The target is 6-phospho-3-hexuloisomerase from Methanobacteriales.

Target sequence: MYLNETIEKIIEHTQNVVKRIKEEYQNLDKILNLLAKSKSIFILGSGRSKLVGEAFAMRLAQLRLNVHVIGDSTTISPKKKDLIIVISSSGSTSCIVKETQRLKDKGAKIIGVTANAESELAKGLSEAIIDVGPWRDYNKAISEGNQTDEVPLGTLYEDTSLLILDGIIYELMKKMGKKEKDLAEAHY

Starting binder sequence: SPAPFSGEASMETVKAYMVAFFSRALGLSSDELAERFDRLFGADDDEYEAEEIAVMFERFELILRQ

All structures and binding effects here are computed predictions, not measurements.

The first design applies L40Q/E47Y/Y48D/E51W to the starting binder, our initial parent. Binder L40 packs against target K175 and M176, the backbone of E47 hydrogen-bonds to target K81, Y48 grazes target K37 and K81, and E51 forms a salt bridge with target K39. Looking at these edits together, the predicted binding verdict is strongly unfavorable. No reliable pose emerges, so there are no new contacts to inspect. Losing the acid that pairs with K39 may contribute, but no single edit can be blamed.

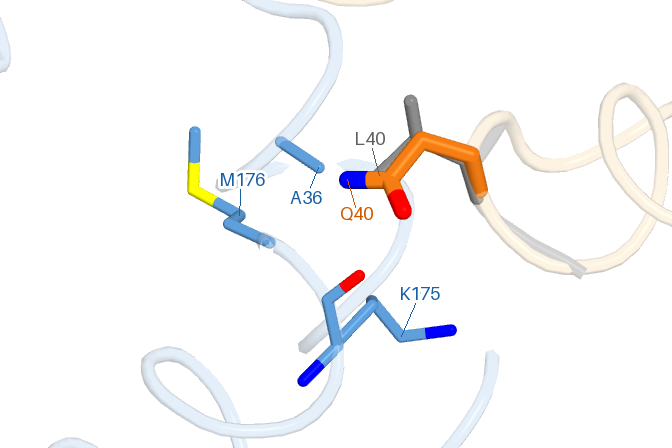
L40Q overlaid on the parent's pose near target A36, K175 and M176, with the old side chain gray, the new one orange and target residues blue. Dashes in these pictures mark polar contacts in a single prediction; the text counts only contacts that most of the models share.

The next design is E8F/F41V/D44E. Binder E8 brushes target K80 and K81, F41 rests on target A36 and K37, and D44 pairs with the charge of that same K37. Owing to these edits, the modelled complex weakens greatly, and its arrangement becomes uncertain. Valine offers much less surface than phenylalanine, and the longer acid may shift the salt bridge, so the hold on K37 could suffer from both sides.

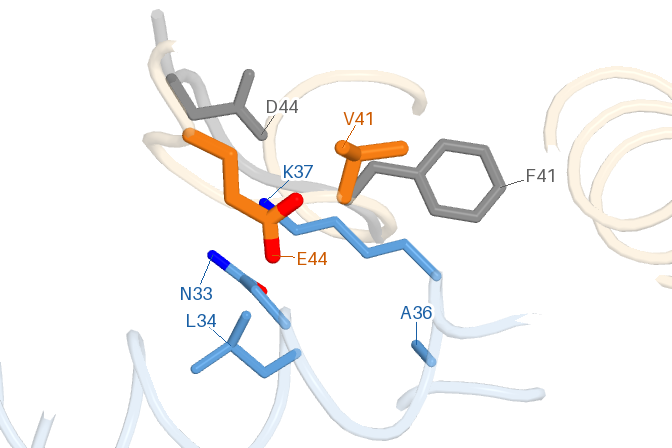
F41V and D44E overlaid on the parent's pose beside target N33, L34, A36 and K37.

G42T alters a binder loop glycine that only just reaches target N33. Within the binder, this change decreases the predicted affinity for the target, leaving no dependable pose. Such a faint contact hardly explains the loss. Glycine allows backbone angles that a branched residue like threonine resists, and the loop may need that freedom.

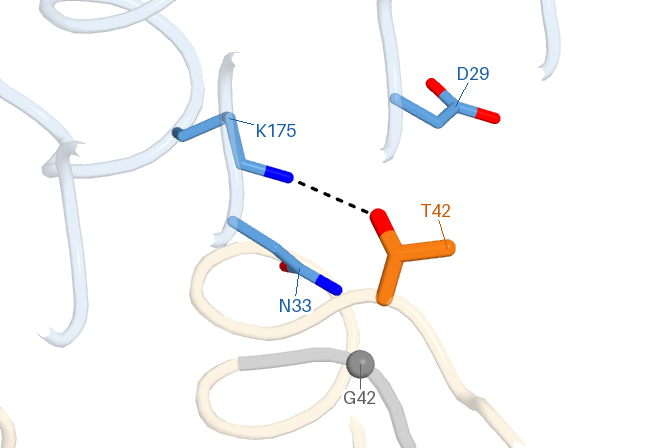
G42T with target D29, N33 and K175.

Now take E8D/F41L/E51W/I63R. In the parent, E8 lies at the fringe of target K80 and K81, F41 covers target A36 and K37, E51 pairs with target K39, and I63 leans on target M176. For this set, the computed binding verdict is strongly unfavorable, with no settled pose. The edits remove an aromatic ring and a salt bridge while placing a charge beside methionine, and any of these could be costly.

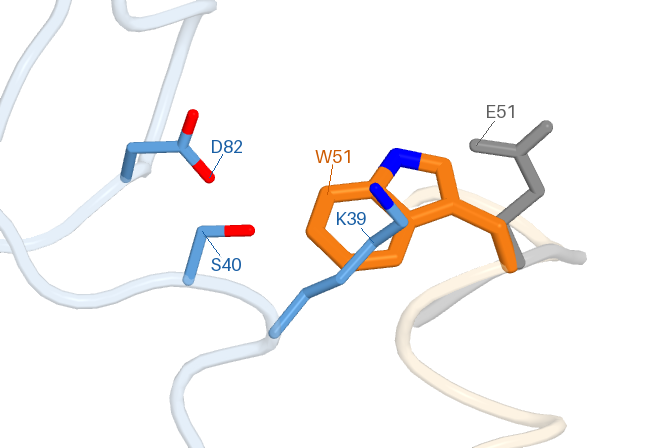
E51W overlaid on the parent's pose near target K39, S40 and D82.

In M11R/G42N/V55E, the binder residues replaced are M11, which skims target K37, G42, which skims target N33, and V55, which packs against target K39. Owing to this combination, the complex is predicted to weaken sharply, and the binder cannot be placed with confidence. Glutamate near a lysine looks attractive, but valine probably suits the hydrocarbon stem of that lysine. Losing the loop glycine could also account for some of the drop.

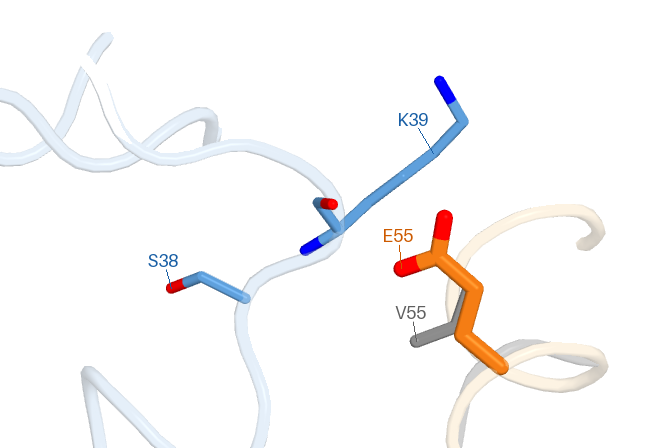
V55E overlaid on the parent's pose next to target S38 and K39.

F41H/G42R/E47L changes the binder ring that lies on target A36 and K37, the glycine near target N33, and the glutamate whose backbone bonds to target K81. Together, these changes greatly decrease the binder's expected affinity, and no trustworthy pose remains. Adding arginine and removing glutamate makes the binder more positive, which plausibly clashes with a site full of lysines.

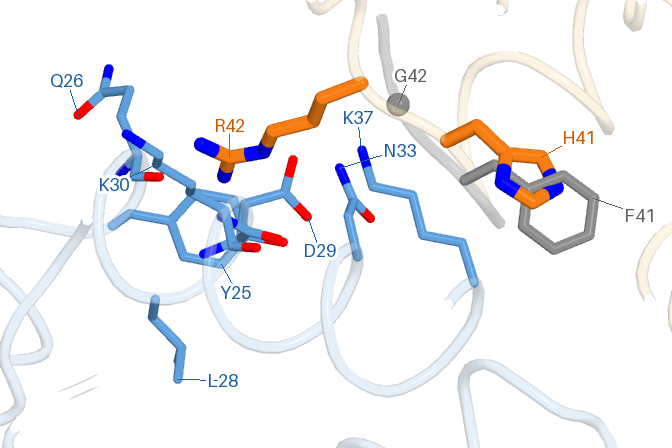
F41H and G42R overlaid on the parent's pose among target residues including D29, K30, N33 and K37.

R39N sits in the binder's second helix, where R39 hydrogen-bonds through its backbone to target K175. Looking at R39N, the predicted binding verdict is favorable, and this design becomes the parent. N39 keeps the backbone bond, adds a side-chain hydrogen bond to K175, and reaches target N33 through its backbone, as binder L40 now does too. A small, neutral, polar residue likely relieves repulsion from the lysine and lets the helix settle against the target.

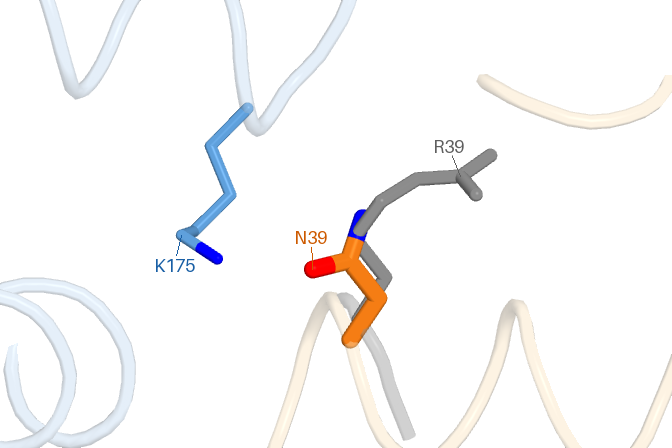
R39N beside target K175.

E52D/R59L/L62M falls in the binder's third helix. E52 forms a salt bridge with target K81, and L62 grazes target K178. R59 hydrogen-bonds to the backbone of target A36 and S38 while packing on target M176. Owing to these edits, the computed complex weakens severely and has no well-defined pose. Leucine cannot replace arginine's side-chain hydrogen bonds, and aspartate may fall short of K81, though the two effects cannot be separated.

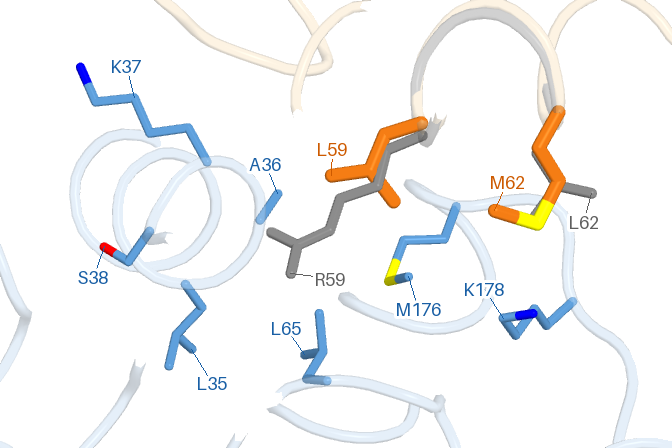
R59L and L62M amid target residues including A36, S38, M176 and K178.

L62M/I63F/Q66F reworks the binder's C-terminal end. L62 has a marginal contact with target K178, I63 packs on target M176, and Q66 lies against target G177 and hydrogen-bonds to its backbone. These changes decrease the binder's predicted affinity for the target. M62 brushes target M176 and K178, F63 spreads over target K175 and M176, and binder R59 picks up target L65. F66 still touches G177 but loses the hydrogen bond. The added bulk apparently fails to compensate, so touching more residues need not mean a better fit.

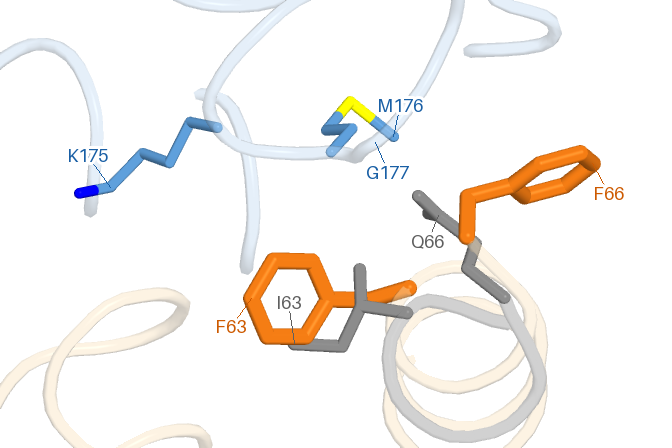
I63F and Q66F with target K175, M176 and G177.

Next comes Y17F/D46E/M56L. Binder Y17 has no persistent target contact, D46 forms a salt bridge with target K109, and M56 packs on target K37. Looking at the three edits, the modelled binding verdict is favorable, and all pass into the new parent. E46 keeps the salt bridge and also packs against target K81 and K109. L56 stays on K37, F17 stays off the interface, and binder E51 loses some packing on target K39. Glutamate's extra reach is a plausible source of the gain, although no design tests it alone.

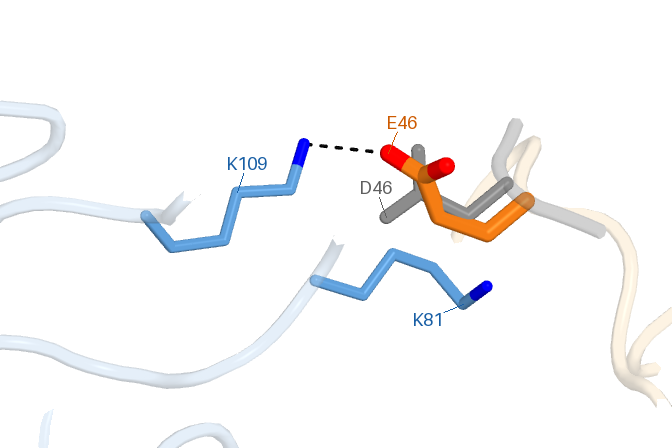
D46E with target K81 and K109.

In P2L/E8P/E51D/I63L, neither P2 nor E8 touches the target consistently in the current parent. Binder E51 pairs with target K39, and I63 rests on target M176. Owing to these edits, the complex is predicted to strengthen, and the whole set is carried forward. D51 retains the salt bridge, L63 retains the packing, and L2 and P8 make no lasting contact. The contacts do not explain the gain, which might reflect a subtle change in fit or in the binder's own conformation.

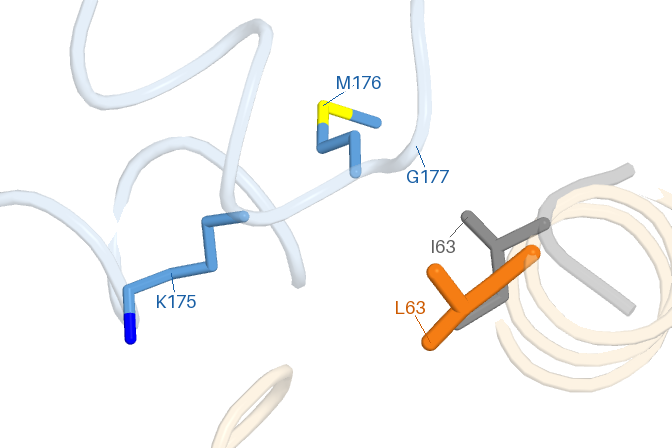
I63L near target K175, M176 and G177.

L56F puts a ring where binder L56 packs against target K37. This change decreases the binder's computed affinity for the target. F56 still lies on K37, but the backbones of binder N39 and L40 lose their hydrogen bonds to target N33, and L40 leaves target A36. The ring probably props the second helix away from the target, whereas the smaller leucine lets it sit close.

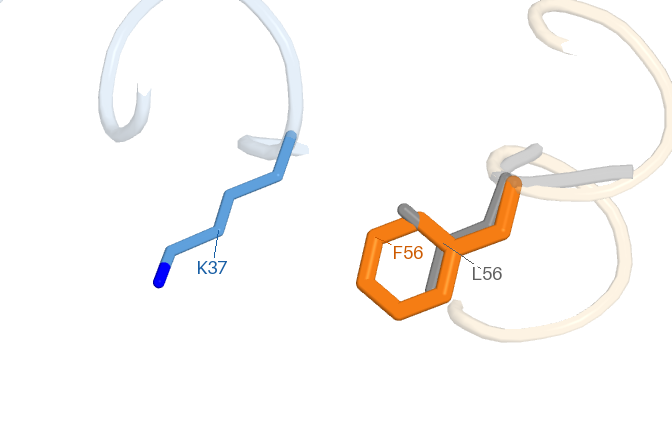
L56F against target K37.

Consider F41N/E46H/Y48R/L56R. Binder F41 packs on target A36 and K37 and bonds to K37 through its backbone, while L56 also lies on K37. E46 pairs with target K109, and both E46 and Y48 pack on target K81. Here the predicted binding verdict is strongly unfavorable, and no credible pose is found. The edits likely strip nonpolar cover from the lysines and confront them with positive charge.

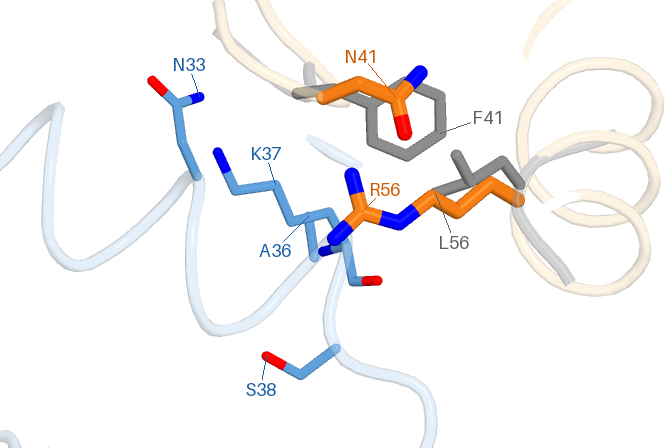
F41N and L56R overlaid on the parent's pose by target N33, A36, K37 and S38.

N39L/F41W/E46D/E47R starts from the same parent. The backbone of binder N39 bonds to target N33 and K175, and F41 covers target A36 and K37. E46 spans target K81 and K109, and the backbone of E47 bonds to K81. Owing to these edits, the modelled complex weakens greatly, and its geometry is left in doubt. Tryptophan may crowd the site and arginine may repel K81. Aspartate at 46 made a salt bridge in earlier parents, so it seems unlikely to explain a loss this large by itself.

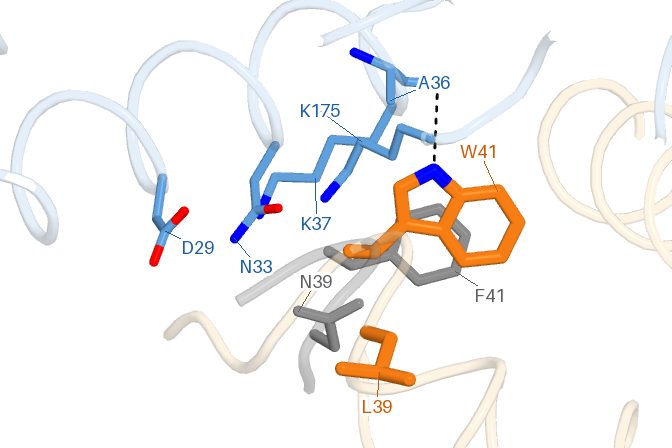
F41W and N39L with target D29, N33, A36, K37 and K175.

L40V shortens a binder residue that packs on target A36, K175 and M176 and bonds through its backbone to target N33. Within the binder, this change leaves the predicted affinity about the same, and the parent is retained. V40 loses the packing but keeps the backbone bond. This suggests that the leucine side chain contributes less than its contacts imply.

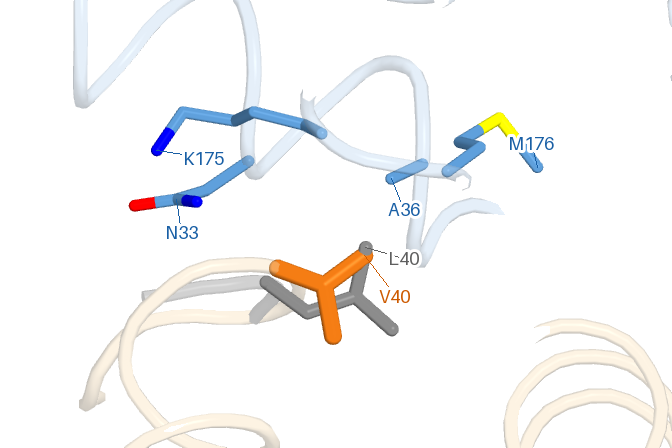
L40V with target N33, A36, K175 and M176.

In E46K/E52R/V55F/L63N, binder E46 and E52 give up salt bridges to target K109 and K81, respectively. V55 packs on target K39, and L63 on target M176. Looking at these edits, the computed binding verdict is strongly unfavorable, with no convincing pose. Turning both acids into bases probably replaces attraction with repulsion, though the bulkier F55 and polar N63 may share the blame.

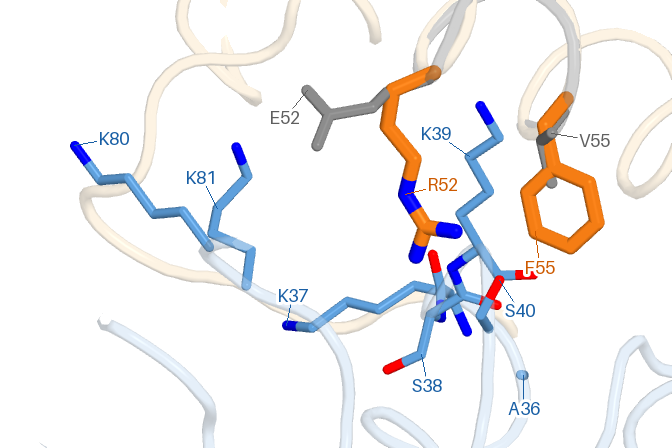
V55F and E52R overlaid on the parent's pose near target residues including K39, K80 and K81.

The best design overall is the last parent, which carries P2L/E8P/Y17F/R39N/D46E/E51D/M56L/I63L. It is predicted to bind far better than the starting binder, with a confidently modelled interface.

Final binder sequence: SLAPFSGPASMETVKAFMVAFFSRALGLSSDELAERFDNLFGADDEEYEADEIAVLFERFELLLRQ

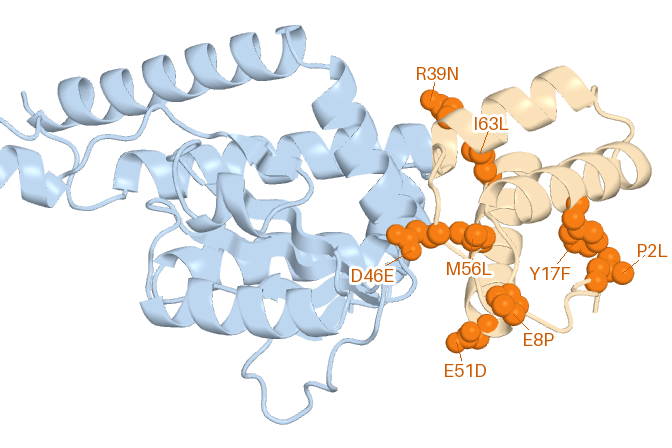
The whole final complex, with the target pale blue, the binder pale orange and the side chains that differ from the start as orange spheres.

For this lysine-rich site, the predictions favor a binder that pairs acids with the lysine tips and lays side chains along their stems. Binder D44 meets target K37, E46 meets target K109, D51 meets target K39, and E52 meets target K81. The packing comes from binder F41 and L56 on K37, V55 on K39, and Y48 on K81. Most of these positions were changed only in groups, and D44's salt bridge, like the others, has an uncertain individual weight.

The predictions also favor neutral, polar asparagine at binder position 39 and glycine at 42, with backbone hydrogen bonds running from binder 39 and 40 to target N33. Position 40 tolerates either leucine or valine. In the third helix, the favored design keeps R59, whose positive side chain bonds to the target backbone at A36 and S38, and places a medium aliphatic residue at 63 against target M176. The changes they disfavor are an aromatic ring at 56, threonine at 42, and combinations that replace F41, remove the salt-bridging acids or add positive charge facing the target's lysines.